# Predicted Interface of a Helical Minibinder on an Actinomycetota Protein

The target is an unannotated protein from Actinomycetota, possibly one domain of a longer chain.

Target sequence: MLKGRRMAFDYGDARIGIAISDMDGLLAVPLATVKNVLETRENELRALVAEYSPIHLYVGRPLHLSGKEGESSAKAQAFSELLKDITGIPVSLIDERLSTVSAARALKEAGRTAKQARKVIDEAAAVEILEMALNAEKAKR

Starting binder sequence: MRRFWNLRDFSSYSAEEVLDFIRSLRDSKDYEDVYRVKLIYIAWKDGGGNLNMSFDQFVDALEDLAENSRNPYLRKQFKKLLRKIR

Every structure and every statement about binding below comes from computation, not from laboratory measurement.

## The N-Terminal Loop and the Outer Side of Helix 2

It would seem that the first variant, Arg8Lys with Tyr31Arg, leaves predicted affinity for the target higher than that of the starting design. In the binder's N-terminal loop, Arg8 only grazes target residues Glu51 and Tyr52, whereas Lys8 packs against Glu51 and forms a salt bridge with it. Residue 31, on helix 2, has no steady target contact before or after. The new salt bridge may contribute, but the pose also shifts, so the gain cannot be pinned on one swap. Both carry forward, and this variant becomes the incumbent.

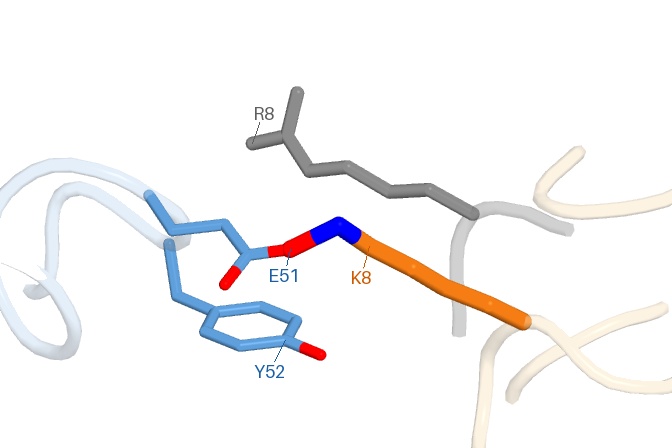
Close-up of Arg8Lys, with the old side chain in gray, the new one in orange and target residues Glu51 and Tyr52 in blue. The close-ups each come from a single predicted structure, whose polar contacts are dashed; the text goes by what most predictions agree on, which may be fewer bonds.

The Glu32Ser and Leu39Thr variant of the binder gains affinity over the incumbent, according to the model. Both positions are on helix 2. Glu32 packs on the target's Ile121, and Ser32 has no steady contact; Leu39 packs on the target's Val29, which Thr39 only brushes. Elsewhere, binder Lys45 gains packing on Asp22 while Lys38 loses packing on Leu27. Taking a negative charge away from apolar Ile121 may help, but contacts that mostly shrink do not really explain the gain. Both swaps join the incumbent.

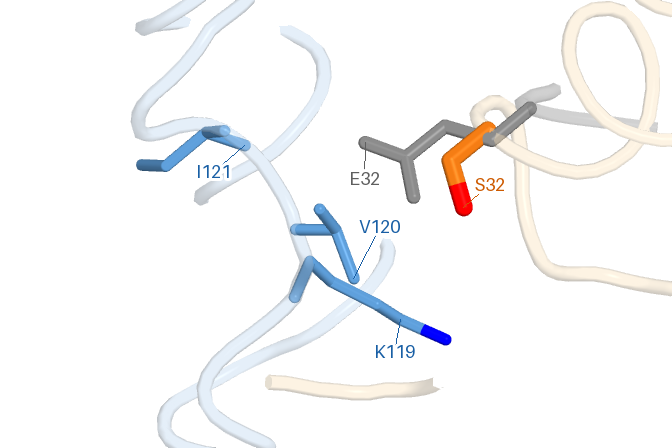
Close-up of Glu32Ser near target residues Lys119, Val120 and Ile121.

## Lys45 and the Asp22–Asp24 Loop

Annotation for the binder: Lys8Pro plus Lys45His is predicted to make it bind the target much worse. In the incumbent, the Lys8 side chain hydrogen-bonds to the backbone of Glu51 and packs on Tyr52; Pro8 does neither. Lys45, on helix 2, packs on Asp22 and forms salt bridges with Asp22 and Asp24, while His45 keeps only a hydrogen bond with Asp24. The pose shifts, and binder Leu7 loses Ile20 and Tyr52 despite new contacts from Arg2 and Arg3 to Glu51 and Tyr52. Histidine, largely neutral near physiological pH, is probably a weaker partner for two aspartates. The incumbent stays.

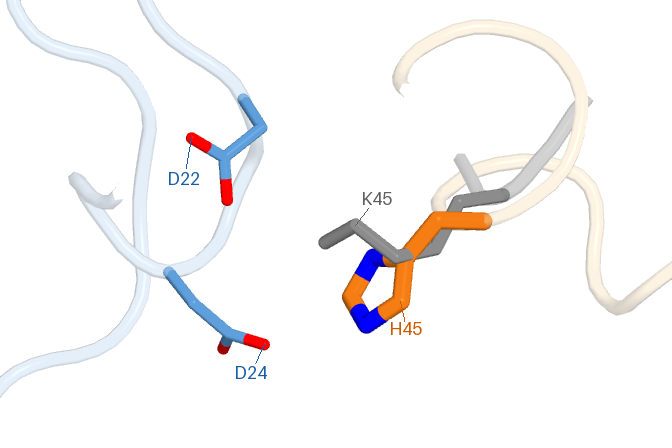
Close-up of Lys45His near target residues Asp22 and Asp24.

On the matter of Arg2Ile with Ile42Asn, predicted binding suffers badly. Arg2 has no steady contact, and Ile2 gains a backbone-to-backbone hydrogen bond with the target's Thr33. On helix 2, Ile42 packs on Asp22, Leu27 and Val29; Asn42 loses Val29, though its side chain hydrogen-bonds to the backbone of Leu27. The pose moves, bringing Met1 onto Ala32 and Val34 but costing Leu7 its packing on Ile20 and Lys45 its packing on Asp22. A polar side chain probably suits the apolar surface of Leu27 and Val29 poorly. Neither swap is kept.

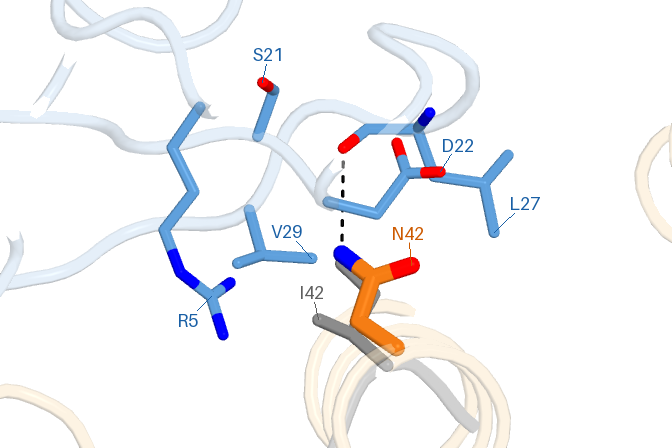
Close-up of Ile42Asn near target residues Arg5, Ser21, Asp22, Leu27 and Val29.

For complex formation with the target, the predicted consequence of Leu7Lys plus Lys45Thr is a large loss. Leu7 packs on Ile20 and Tyr52, and Lys7 finds no steady partner. Thr45 likewise replaces the contacts of Lys45 with none. In the shifted pose, the neighboring binder residue Asp46 also gives up its packing on Arg5 and Asp22 and its hydrogen bond to the backbone of Met23. Threonine has no charge with which to answer the two aspartates, a likely part of the problem. The incumbent is unchanged.

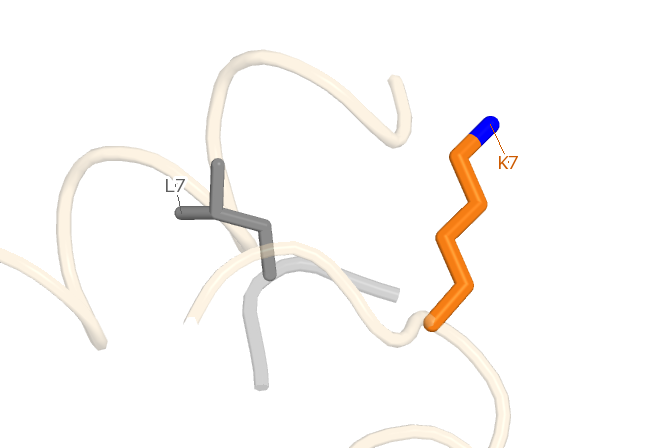
Close-up of Leu7Lys, with the old binder laid onto the new pose and no target residue close enough to be drawn.

## Helix 2 against Leu27, Val29 and Arg5

It would seem that Lys38Ile with Ile42Tyr leaves predicted affinity for the target much lower. Lys38 packs on Val29 and forms a salt bridge with Glu131, next to the packing of Ile42 on Asp22, Leu27 and Val29. For this variant the modelling settles on no trustworthy arrangement, so its new contacts cannot be read. Tyrosine's greater bulk may be hard to fit where isoleucine sits, but the two swaps are not separated. The incumbent remains in place.

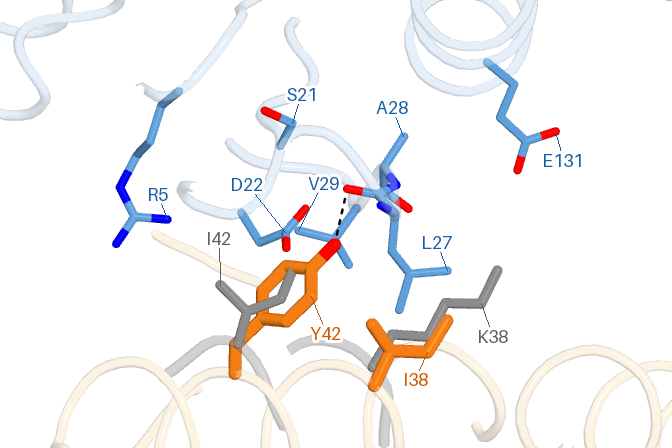
Close-up of Ile42Tyr and Lys38Ile near target residues Asp22, Leu27, Val29 and Glu131.

The Ile42Ala and Asp46Thr variant of the binder loses a great deal of affinity by prediction. Ala42 keeps Val29 but drops Asp22 and Leu27. Asp46 packs on Arg5, Asp22 and Met23, forms a salt bridge with Arg5, and hydrogen-bonds through its side chain to the backbone of Met23; Thr46 merely skims Arg5. The pose shifts, and Tyr35 gains contacts with Ala124 and Glu128 while Leu7, Lys38 and Lys45 each lose packing. The missing negative charge opposite Arg5 is a plausible cause. Neither swap carries forward.

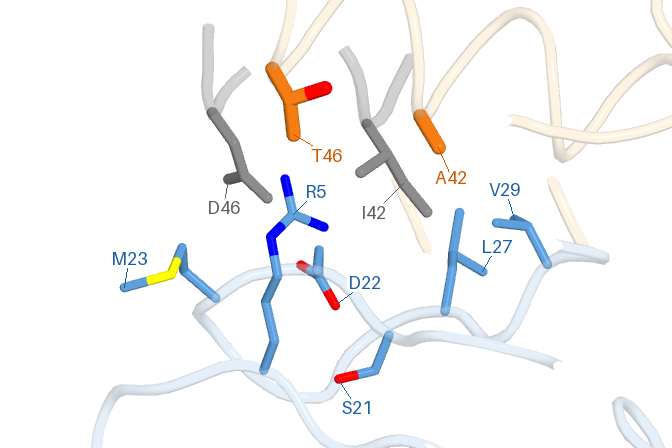
Close-up of Asp46Thr and Ile42Ala near target residues Arg5, Asp22, Met23, Leu27 and Val29.

Annotation for the binder: Phe4Met plus Asp46Ile is expected to make it bind the target much worse. Phe4, in the N-terminal loop, packs on the target's Pro30, and Asp46 holds the contacts just described. No dependable placement emerges for the variant, so nothing firm can be said about Met4 or Ile46. Isoleucine cannot form a salt bridge with Arg5, which may matter here. The incumbent stands.

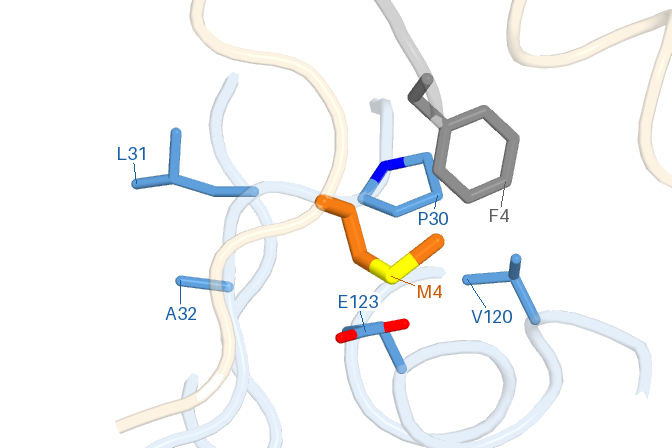
Close-up of Phe4Met near target residues Pro30, Leu31 and Glu123, with the variant laid onto the earlier design's pose.

On the matter of Tyr41Leu with Ile42Glu, predicted binding suffers heavily. Tyr41 packs on Leu27 beside Ile42 on helix 2. Again the computed complex is too uncertain to yield replacement contacts. Glu42 would bring a negative charge to a site lined by Asp22 and two apolar residues, a likely mismatch, although the share of Tyr41Leu is unknown. Both swaps are dropped.

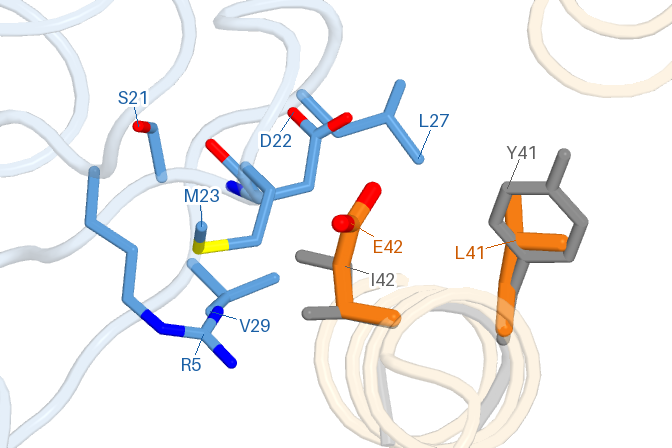
Close-up of Ile42Glu and Tyr41Leu near target residues Asp22, Met23, Leu27 and Val29.

For complex formation with the target, the predicted consequence of Asn6Gly plus Asp46Trp is a plain loss. Asn6 only grazes Tyr52, and Gly6 has no steady contact. Trp46 packs on Asp22, Met23 and Asp24 but lacks the salt bridge with Arg5 and the hydrogen bond to the backbone of Met23. In the shifted pose, Lys45 also loses its packing on Asp22 and both salt bridges. The large aromatic ring offers surface but no charge, which may be why its packing does not compensate. The incumbent holds.

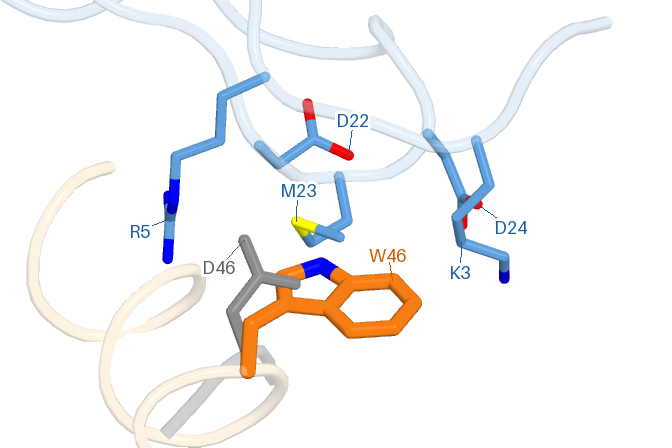
Close-up of Asp46Trp near target residues Arg5, Asp22, Met23 and Asp24.

## Helices 2 and 4 around Glu131

It would seem that Lys38Ala with Lys84Arg leaves predicted affinity for the target about where it was. Ala38 barely meets Leu27 and Val29 and gives up the salt bridge with Glu131. On helix 4, Lys84 packs on Leu27; Arg84 keeps that packing, hydrogen-bonds through its side chain to the backbone of Leu26, and forms its own salt bridge with Glu131, though it sits near the like-charged Lys138. One salt bridge may stand in for the other. With no clear advantage, the variant does not replace the incumbent.

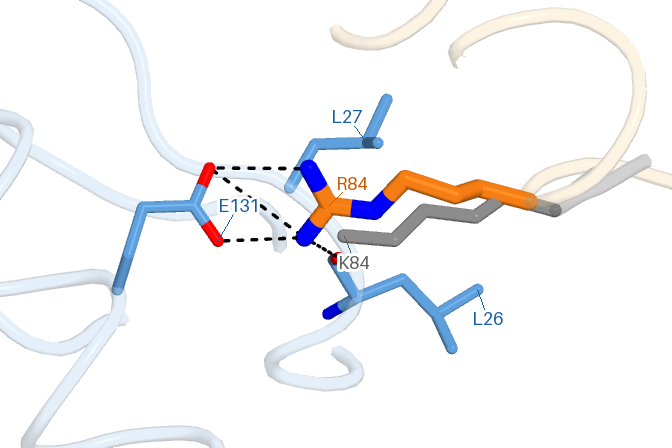
Close-up of Lys84Arg near target residues Leu26, Leu27 and Glu131.

The Arg2Tyr and Ile42His variant of the binder loses much of its predicted affinity. Residue 2 has no steady contact in either form. His42 hydrogen-bonds with Arg5 and packs on Ile20, Ser21, Asp22 and Val29, but loses Leu27. As the pose shifts, Lys84 gains a salt bridge with Glu131, while Leu7 loses Ile20 and Tyr52 and Lys38 loses Val29. Histidine's polarity may cost more than its added contacts return. The incumbent is retained.

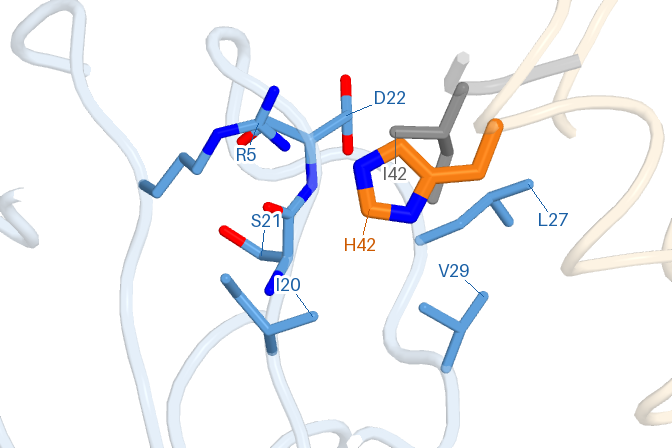
Close-up of Ile42His near target residues Arg5, Ile20, Asp22, Leu27 and Val29.

## From the Aspartate Loop to the Binder's N-Terminus

Annotation for the binder: Leu7Gln plus Lys45Tyr is modelled to make it bind the target much worse. Gln7 has no steady contact in place of Leu7's packing on Ile20 and Tyr52. Tyr45 packs on and hydrogen-bonds with Asp24 but no longer engages Asp22. The pose shifts, and Asp46 loses its packing on Arg5. Tyrosine can hydrogen-bond, yet it lacks lysine's positive charge, a probable handicap beside two aspartates. Neither swap is adopted.

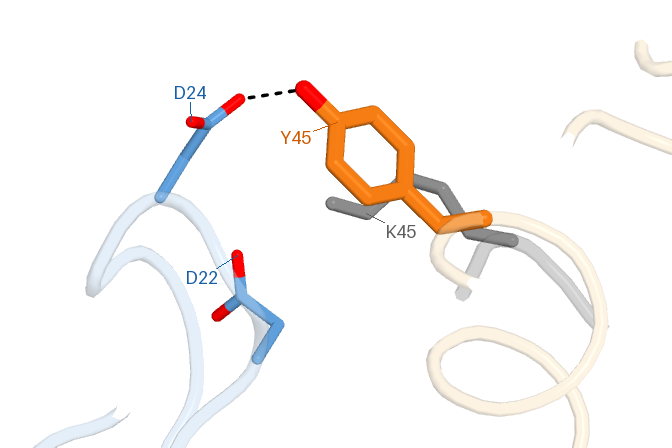
Close-up of Lys45Tyr near target residues Asp22 and Asp24.

On the matter of Lys8Val with Leu81Ile, predicted binding suffers severely. Val8 loses both the hydrogen bond to the backbone of Glu51 and the packing on Tyr52. On helix 4, Ile81 still packs on Leu27, as Leu81 does. The shifted pose places Met1 on Ala32, Val34 and Leu48, but Ile42 loses Leu27 and Lys45 loses its packing and salt bridge with Asp22. Valine's side chain cannot hydrogen-bond, which may loosen this end of the loop. The incumbent stays as it was.

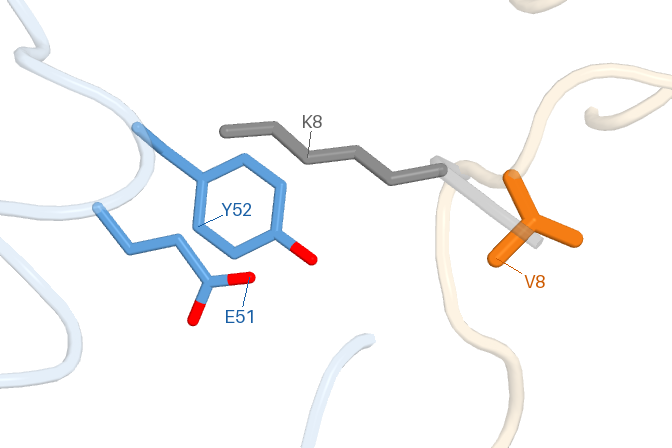
Close-up of Lys8Val near target residues Glu51 and Tyr52.

For complex formation with the target, the predicted consequence of Met1Leu plus Lys38Arg is essentially no difference. Residue 1 has no steady contact before or after. Arg38 keeps the packing on Val29 and the salt bridge with Glu131, and its side chain adds a hydrogen bond to the backbone of Ala28. Against that, Asp46 loses packing on Arg5 and Lys84 loses packing on Leu27. The preserved positive charge fits the unchanged result. These swaps are not carried forward.

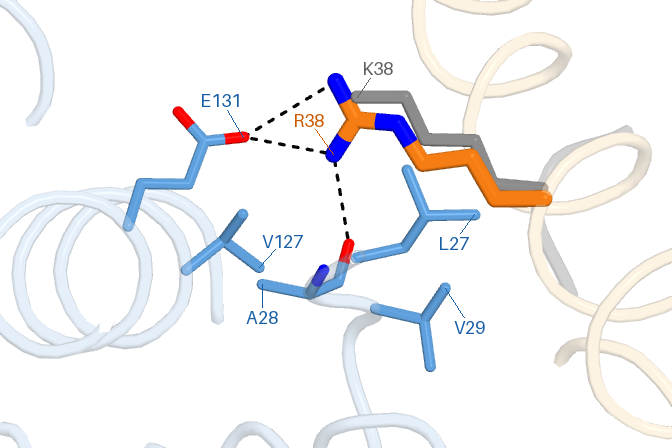
Close-up of Lys38Arg near target residues Leu27, Ala28, Val29 and Glu131.

It would seem that Arg2Asp with Phe4Trp leaves predicted affinity for the target roughly where it was. Asp2 gains a salt bridge with Arg15 and a backbone-to-backbone hydrogen bond with Thr33, but lies near like-charged Asp122. Trp4 keeps Pro30, adds packing on Leu31 and Ile121, and gains hydrogen bonds with Leu31, backbone to backbone, and with Glu123. Met1 also finds new packing. Repulsion from Asp122 may offset some benefit, but the contacts do not explain why so many additions bring no gain. The incumbent remains.

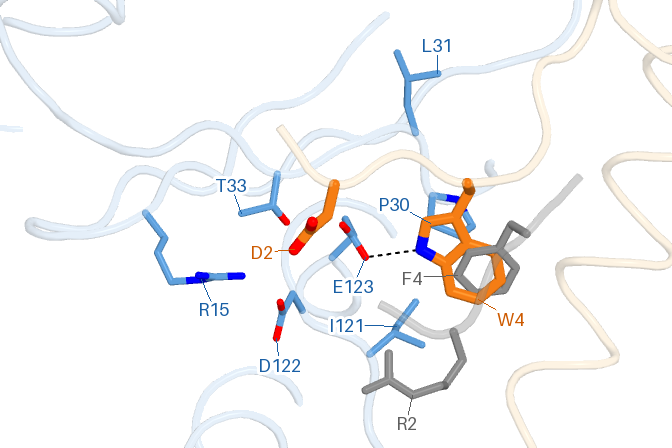
Close-up of Phe4Trp and Arg2Asp near target residues Arg15, Pro30, Thr33, Ile121 and Glu123.

The Trp5Met and Leu7Ile variant of the binder gains affinity in the prediction. Trp5 has no steady contact, and Met5 just touches Pro30. Ile7 keeps Leu7's packing on Ile20 and Tyr52 and adds Arg5. Isoleucine preserves the apolar character and similar size of leucine, which may let it use the same site, though the share of each swap is unresolved. Both carry forward into a new incumbent.

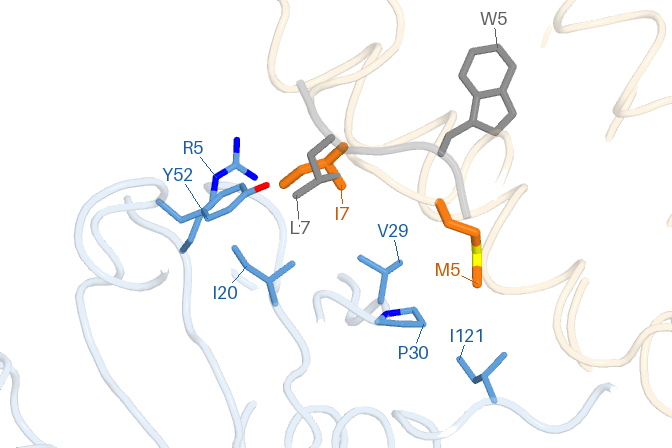
Close-up of Leu7Ile and Trp5Met near target residues Arg5, Ile20, Pro30 and Tyr52.

## The Overall Best Design

That last variant is the overall best. It combines Trp5Met, Leu7Ile, Arg8Lys, Tyr31Arg, Glu32Ser and Leu39Thr, and its predicted binding is far better than that of the starting design.

Final binder sequence: MRRFMNIKDFSSYSAEEVLDFIRSLRDSKDRSDVYRVKTIYIAWKDGGGNLNMSFDQFVDALEDLAENSRNPYLRKQFKKLLRKIR

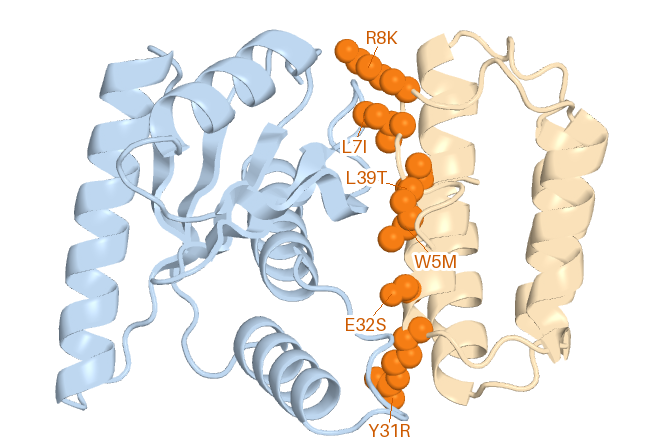
The whole final complex, with the target in pale blue, the binder in pale orange and the side chains that differ from the start as orange spheres.

## What This Target Wants from a Binder

The predictions favor an apolar, isoleucine-sized residue at position 42, facing Asp22, Leu27 and Val29. Asparagine, tyrosine, alanine, glutamate and histidine all fare much worse there, though always alongside another swap.

Beside it, they favor charges that match the target: lysine at 45 for Asp22 and Asp24, and aspartate at 46 for Arg5 and the backbone of Met23. Uncharged or largely neutral replacements are best avoided at both. The case for Lys45 is less certain, because every change there came with one at position 7 or 8.

In the N-terminal loop, leucine or isoleucine suits position 7, against Ile20 and Tyr52, while lysine and glutamine coincide with large losses. Lysine at 8 is favored near Glu51 and Tyr52; proline and valine lose its contacts, again in combined variants.

Position 38 looks more forgiving. Arginine holds level there, as does alanine when arginine at 84 supplies a salt bridge with Glu131. Finally, extra contacts alone are a poor guide: several variants gain them without any predicted improvement.